An aspartate on a strand lies at the heart of the site on this target, a protein adenylyltransferase or one domain of it. Around it are helices and loops bearing both hydrophobic and charged side chains. The structures and binding outcomes described here all came from computation, and none was measured.

Target sequence: MKKQQIKTGWPKGNIVITKEEILKTLAKDKPELQKQFKVSKIALFGSYARGDQQAGSDVDILVEVDPSIGLDFVTLAERIERLLGVSVDLVSSRAVKPRAMKFIQPELIYV

Starting binder, a 66-residue minibinder: MEYEEFKEIVREYFNEVMRADKEGIFSTKTIRALKILEENREIMKEVLSKEEYEEFLEIFEEIFFQ

Folding the sequences together gives this model.
């Protein structure tokens, strides 16, 4: 049983978010992201999907979005960063070359 | 910020762009790096070789003019 010894003041954003927390949070907000940004699919990949992330690692997220999103793609990334409280590296599935897709496809975790 | 430190930051952004190109995965991190590099062309020309600068231009056009 832990009793939290409170020395508050740990800055938000220095805590490594877990894979499970990322997936739960994305799944919960997915309907709103789909509505606002025309996102059809959202997946986690990279170090957080593999479980070998380090403190400060970006969260790698792949999305399928309508090409009409344009510059709102950056806005979408910023929204997800605020949602998760950590740095996000957002990738459109259209921006993954075939040689790279072979390596990330096995680790994709869709929400 | 020291000018030499700023030159190191420009080099880091260029290296990030080259890593993304080699891996074949272009992300918001890549887009941000490209925009920062474009906004700092004079420093980039000082830090990069001519060959490296031409490579930047090719990647920039590929991403923003497809």
């Amino acid at each position: 049983m832990k009793k939290q010894q409170i020395k508050t003041g740990w800055p938000k954003g220095n805590i490594v978010i877990t894979k499970e927390e990322i997936l739960k949070t994305l799944a919960k907000d997915k309907p709103e992201l789909q509505k606002q940004f025309k996102v059809s699919k959202i997946a986690l990949f990279g170090s957080y999907a593999r479980g070998d992330q380090q403190a400060g690692s970006d969260v790698d997220i792949l999305v399928e979005v309508d090409p009409s999103i344009g510059l709102d793609f950056v806005t979408l990334a910023e929204r997800i960063e605020r949602l998760l409280g950590v740095s996000v590296d957002l990738v459109s599935s259209r921006a993954v070359k075939p040689r790279a897709m072979k390596f990330i496809q096995p680790e994709l975790i869709y929400v | 910020m020291e000018y030499e430190e700023f030159k190191e930051i420009v080099r880091e952004y260029f290296n990030e762009v080259m890593r993304a190109d080699k891996e074949g995965i272009f992300s918001t991190k890549t887009i941000r790096a490209l925009k920062i590099l474009e906004e700092n062309r004079e420093i980039m020309k000082e830090v990069l070789s001519k060959e490296e600068y031409e490579e930047f231009l090719e990647i920039f056009e590929e991403i923003f003019f497809q």

Binder residues 24 to 27 formed a loop between helices 1 and 2, meeting the target near that aspartate, Asp89. Each mutant was made from the current lead, initially this starting design, and compared with it. All swaps were in the binder.

## Mutant 1: G24E

Binder Gly24 made a backbone hydrogen bond with the target's Lys97. With glutamate there, the predicted effect was negative, and no reliable pose emerged. The loop may need a backbone shape that glycine adopts more easily.

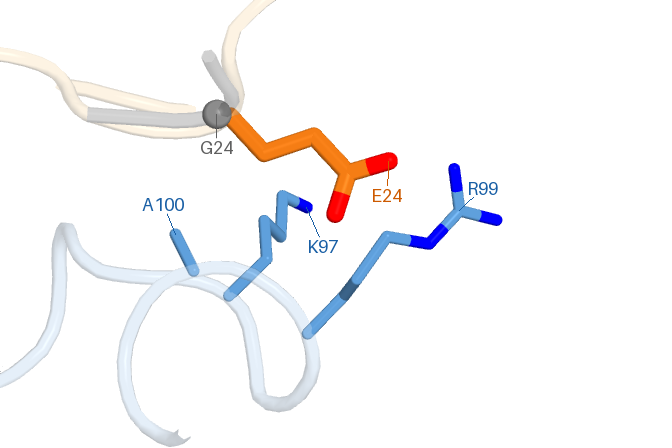
G24E beside target Lys97, Arg99 and Ala100, with the old side chain in gray, the new in orange and target residues in blue. Dashes in these pictures mark polar contacts in a single prediction; the discussion ignores those that don't recur across predictions.

## Mutant 2: E23D+K29Y

Glu23, in helix 1, only grazed target Arg99 and Ala100. Lys29, in helix 2, formed a salt bridge with target Asp58 and both packed against and hydrogen-bonded to Asp89. The mutant scored far below the lead and could not be placed confidently. Removing a positive charge beside two aspartates was the likelier cause, though neither swap was tested alone.

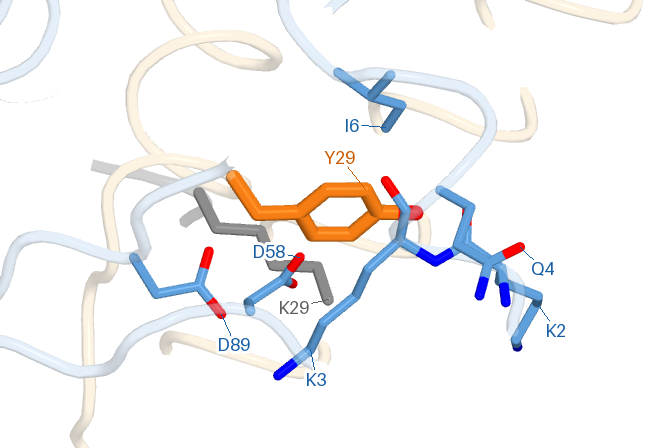
K29Y with target residues including Asp58 and Asp89.

## Mutant 3: G24E+F26Y+K29Y+R32K

Two earlier swaps were joined by changes at Phe26, which bonded to target Ala95 through its backbone and lay against Lys97, and Arg32, which skimmed the target near Glu81. Predicted affinity decreased sharply, again without a dependable pose. G24E and K29Y could have accounted for this, so little was learned about the other two.

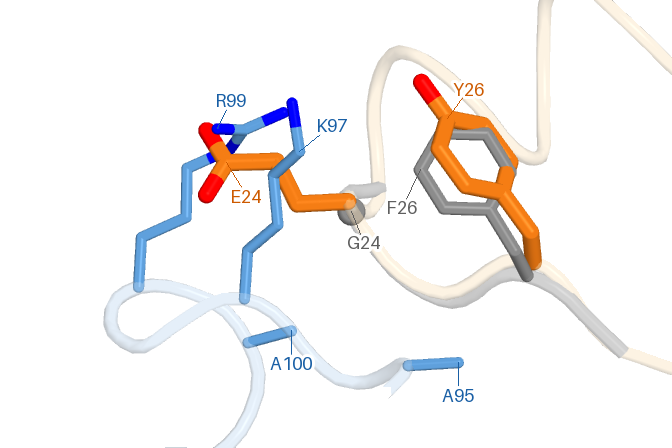
G24E and F26Y laid onto the earlier design's pose, near target Ala95, Lys97, Arg99 and Ala100.

## Mutant 4: E62R

Glu62, in helix 4, formed a salt bridge with target Lys97. The arginine mutant came out behind in the prediction, with its pose uncertain. The charge reversal probably turned attraction into repulsion.

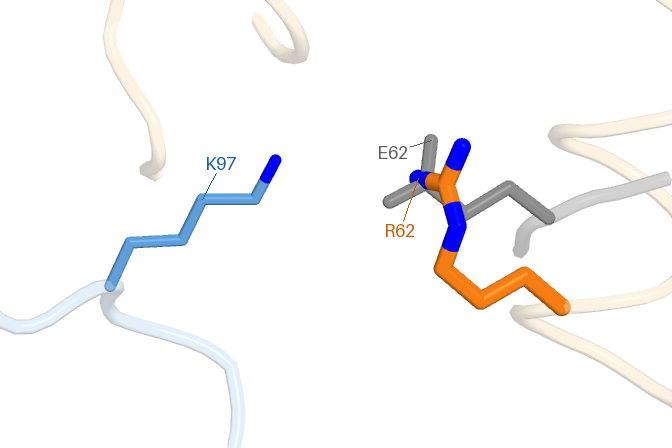
E62R and target Lys97.

## Mutant 5: S27G

Ser27, in the loop, hydrogen-bonded to target Asp89. Predicted affinity increased, and the mutant became the current lead. Gly27 made only faint contact with target Asp89, Leu90 and Val91, but binder Thr28 gained a backbone hydrogen bond to Asp89. Removing the side chain may have let the backbone settle against the target's strand.

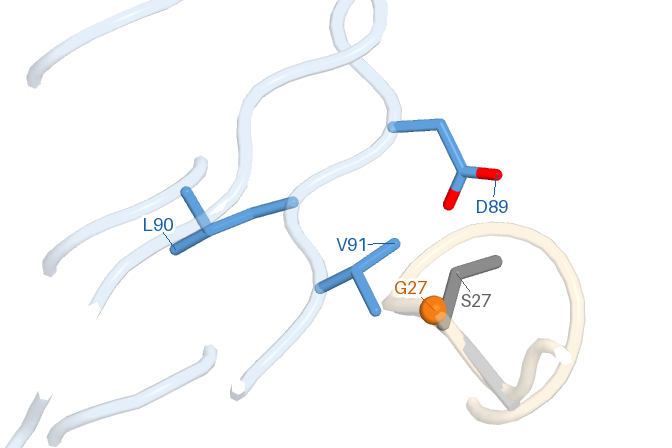
S27G beside target Asp89, Leu90 and Val91.

## Mutant 6: F26G

In the current lead, Phe26 kept its backbone bond with target Ala95. A glycine here had a large negative predicted effect. That bond disappeared, as did the one from binder Asp21 to target Arg99. Both involved backbone, suggesting that the side chain had helped hold the loop in shape.

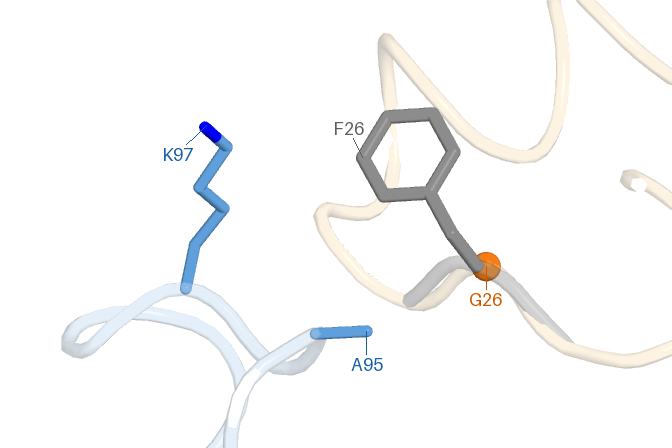
F26G with target Ala95 and Lys97.

## Mutant 7: D21E+E23K+F26H+R32W

Asp21 had a backbone hydrogen bond to target Arg99, Glu23 brushed Arg99 and Ala100, and Phe26 bonded to Ala95. Arg32 by now formed a salt bridge with target Glu81. The combination scored below the lead. His26 preserved the Ala95 bond and Lys23 stayed peripheral, but Glu21 lost Arg99 and Trp32 found no stable partner. Either loss could have contributed.

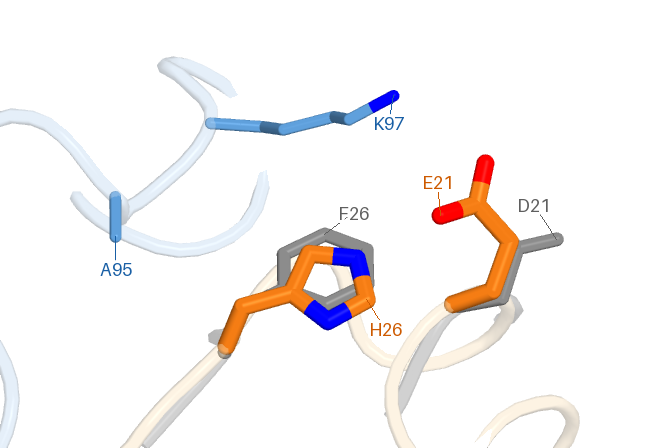
F26H and D21E near target Ala95 and Lys97.

## Mutant 8: R32L

This swap changed only Arg32, the partner of target Glu81. Predicted affinity decreased. Leu32 made no lasting contact, which suggested that this position needed a long, positive side chain to reach the acidic patch.

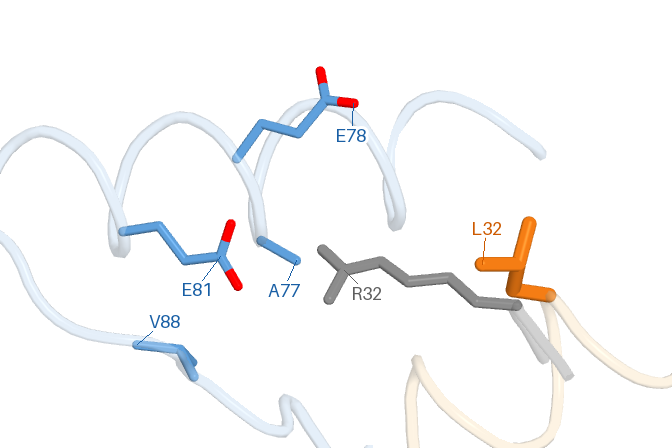
R32L with target Ala77, Glu78, Glu81 and Val88.

## Mutant 9: E2S+F6E+I9L+E42D

Glu2 near the binder's N-terminus, Phe6 and Ile9 in helix 1, and Glu42 in helix 3 all lacked steady target contacts. The mutant came out ahead in the prediction, and all four swaps were carried forward. Leu9 packed against target Ile6 and binder Glu6 grazed target Gln4 and Ile6, while Ser2 and Asp42 stayed clear. New hydrophobic contact with the target's N-terminal segment may have helped, but no swap could be credited individually.

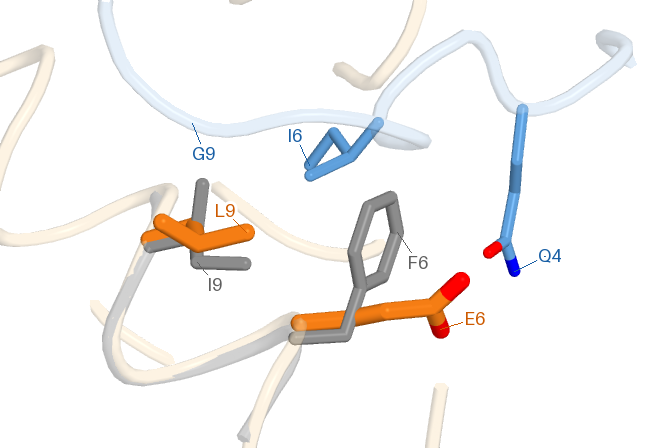
I9L and F6E, with the old binder laid onto the new pose, near target Gln4, Ile6 and Gly9.

## Mutant 10: E23K

Glu23 lay at the fringe of the interface, just reaching target Ala100. The predicted effect was neutral, and the lead was kept. Lys23 merely brushed target Arg99 and Ala100, so charge here seemed to matter little.

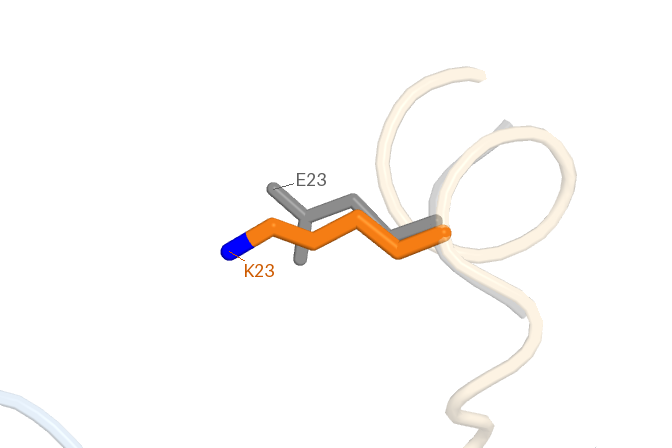
E23K, with no target residue close enough to be drawn.

## Mutant 11: I31M+E38F

In helix 2, Ile31 lightly touched target Phe73, and Glu38 had no regular partner. The pair came out behind in the prediction. Met31 packed against Phe73 and Phe38 stayed off the target, so the contacts did not explain the decline.

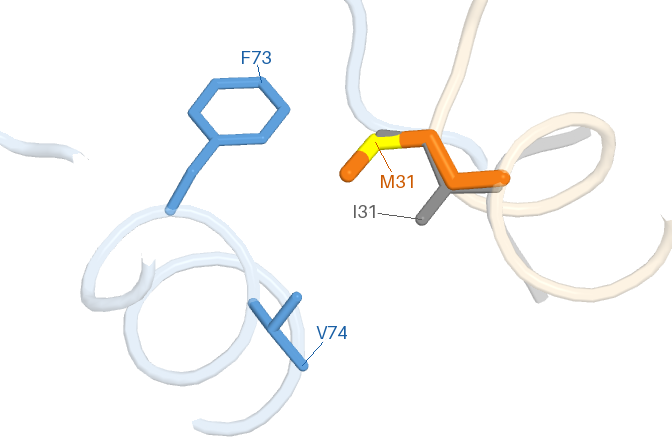
I31M beside target Phe73 and Val74.

## Mutant 12: I31F+A33N

Ile31 was changed again, along with Ala33, which grazed target Trp10. The predicted effect was negative. Neither new residue held a target contact, and the larger side chains may have fitted poorly, although these were weak contacts to lose.

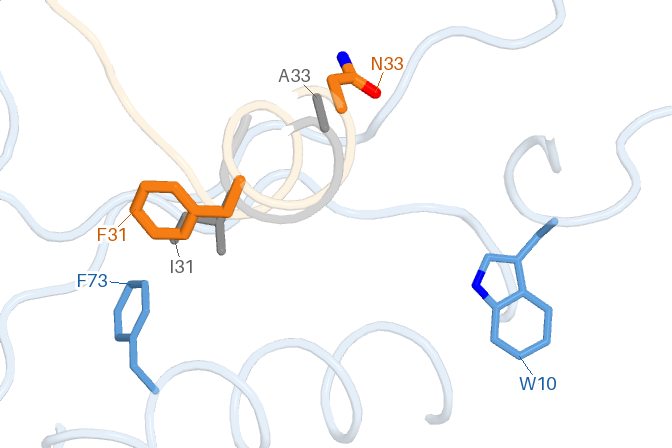
I31F and A33N with target Phe73 and Trp10.

## Mutant 13: L9V+E12R+Y13Q+E38A

In helix 1, Leu9 rested on target Ile6, Tyr13 on target Trp10, and Glu12 just reached Trp10. Glu38 made no steady contact. This mutant scored below the lead. None of the replacements engaged the target, so weaker packing along helix 1 was a possible cause.

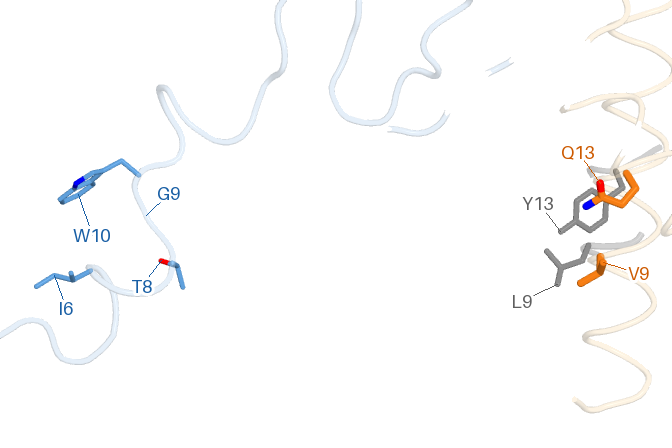
Y13Q and L9V near target Ile6, Thr8, Gly9 and Trp10.

## Mutant 14: E6G+I25L+I36A+E39D

Loop residue Ile25 packed against target Val91 and Ala100, and Ile36 against target Ile6. Binder Glu6 and Glu39 skimmed the target's N-terminal segment. Predicted affinity decreased. Leu25 shifted to target Phe45, Val96 and Ala100, binder Phe26 lost its bond with Ala95, and the other three positions made no steady contact. A displaced loop, lost packing or a glycine-weakened helix could each have been responsible.

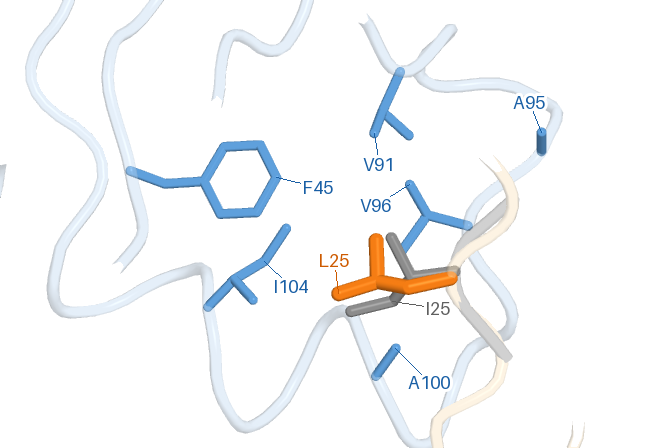
I25L among target Phe45, Val91, Val96 and Ala100.

## Mutant 15: Y13F+G27Y

Tyr13 lay against target Trp10, and Gly27 sat close to the target's strand at Asp89 to Val91. The mutant came out far behind in the prediction and had no trustworthy pose. Since glycine had outscored even serine at 27, crowding by tyrosine seemed likelier than an effect of the conservative Y13F.

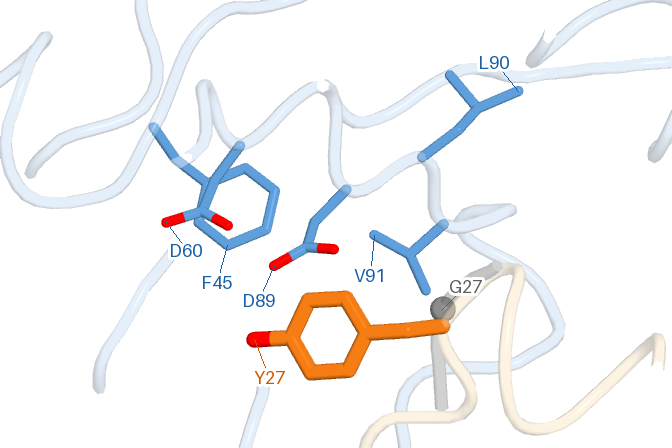
G27Y near target Phe45, Asp60, Asp89, Leu90 and Val91.

## Mutant 16: F26Y+K35L

Phe26 bonded through its backbone to target Ala95, while Lys35, in helix 2, had no steady partner. The predicted effect was positive, making this the current lead. Tyr26 kept the bond and packed against target Ala95 and Lys97, and Leu35 reached target Met1. Either or both of these packing gains may have helped.

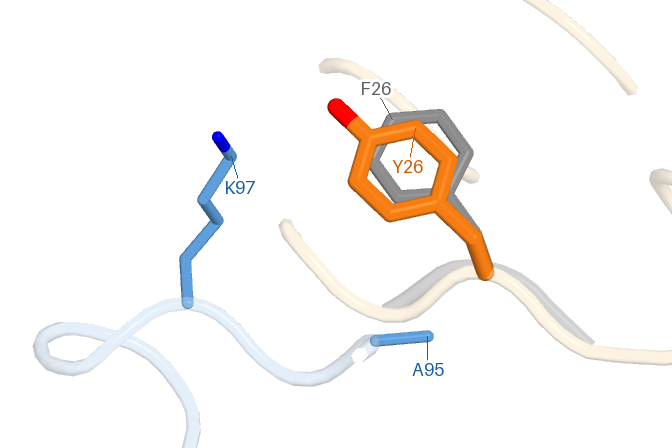
F26Y beside target Ala95 and Lys97.

## Mutant 17: I31L+R32Q+A33G+E39N

Along helix 2, Ile31 now packed on target Phe73, Arg32 paired with Glu81, Ala33 touched Trp10, and Glu39 lay against Lys3 and Gln4. The mutant scored below the lead. All four contacts faded or vanished, as did some helix 1 packing on Trp10, although binder Lys29 gained a hydrogen bond to target Ser87. Given the R32L result, the missing salt bridge probably contributed.

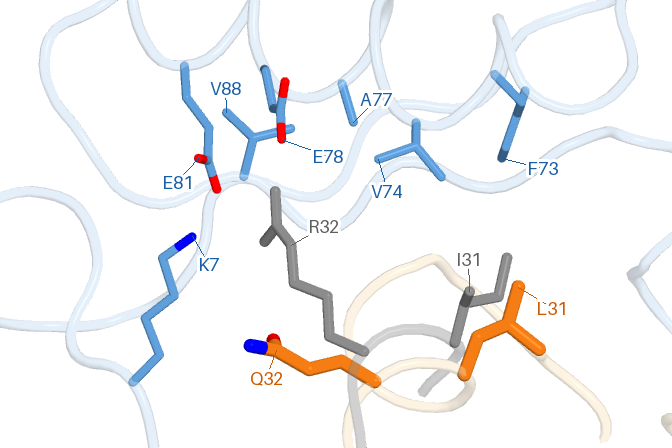
R32Q and I31L with target residues including Lys7, Phe73 and Glu81.

## Mutant 18: T28I

Thr28, at the start of helix 2, packed against target Phe73, Ala77 and Leu90. It made backbone bonds to Asp89 and Leu90, and its hydroxyl also bonded to the Leu90 backbone. Predicted affinity decreased greatly. Ile28 packed more widely and kept the backbone bonds, but had no hydroxyl. Binder Arg32 also switched from target Glu81 to Glu78, and Lys29 stopped packing on Asp89. Extra hydrophobic contact apparently could not replace a well-placed hydrogen bond.

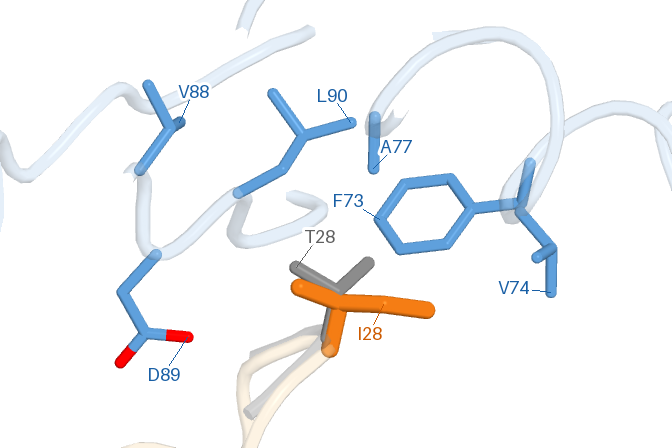
T28I among target Phe73, Val74, Ala77, Asp89 and Leu90.

## Mutant 19: A33S

Ala33 rested against target Trp10. The serine mutant scored about level with the lead, which was retained. Ser33 lost that contact, and binder Met1, Leu9 and Tyr13 also lost packing on the target's N-terminal segment, suggesting that these contacts were individually minor.

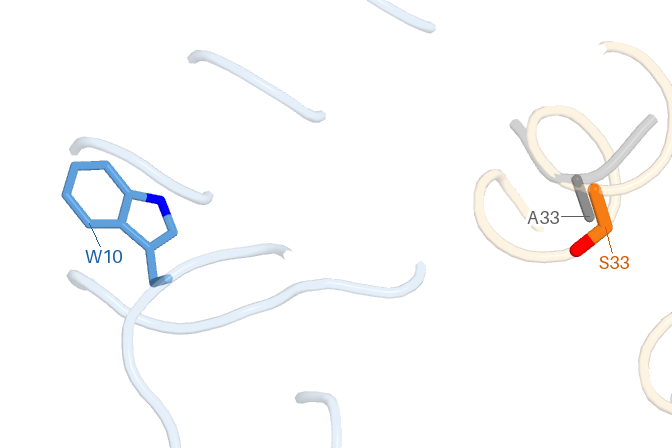
A33S and target Trp10.

## What the target wants

The best design was mutant 16, carrying E2S+F6E+I9L+F26Y+S27G+K35L+E42D. It scored far above the starting binder, with a confidently predicted interface.

Final sequence: MSYEEEKELVREYFNEVMRADKEGIYGTKTIRALLILEENRDIMKEVLSKEEYEEFLEIFEEIFFQ

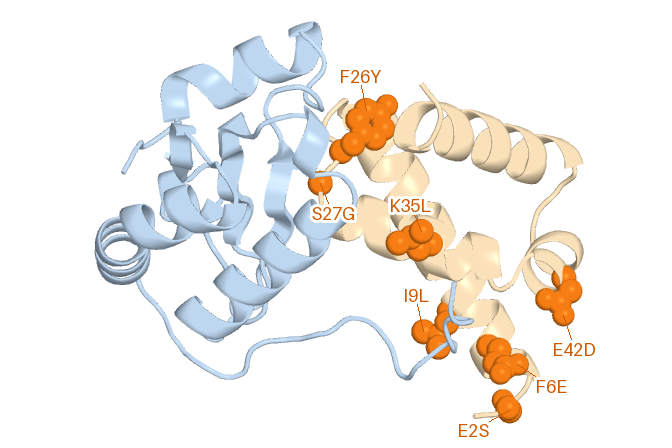
The whole final complex, with the target in pale blue, the binder in pale orange and side chains that differ from the start as orange spheres.

The predictions favored an interface built on binder residues 24 to 29, hydrogen-bonded to the target at Asp89, Leu90, Ala95 and Lys97. They favored glycine at 24 and 27, a large aromatic at 26, and threonine at 28 for its hydroxyl. Isoleucine at 25 suited the hydrophobic patch at target Val91 and Ala100, though it was never changed alone.

Around this core, they favored complementary charges: Arg32 for target Glu81, Glu62 for target Lys97 and, less directly tested, Lys29 for target Asp58. Hydrophobic residues at binder positions 9, 13, 35 and 36 met the target's N-terminal segment, with less certain benefit, while positions 23 and 33 tolerated the single swaps tried. The changes to avoid, by these predictions, were bulk at the loop glycines, loss of the ring at 26 or the hydroxyl at 28, and removal or reversal of the paired charges.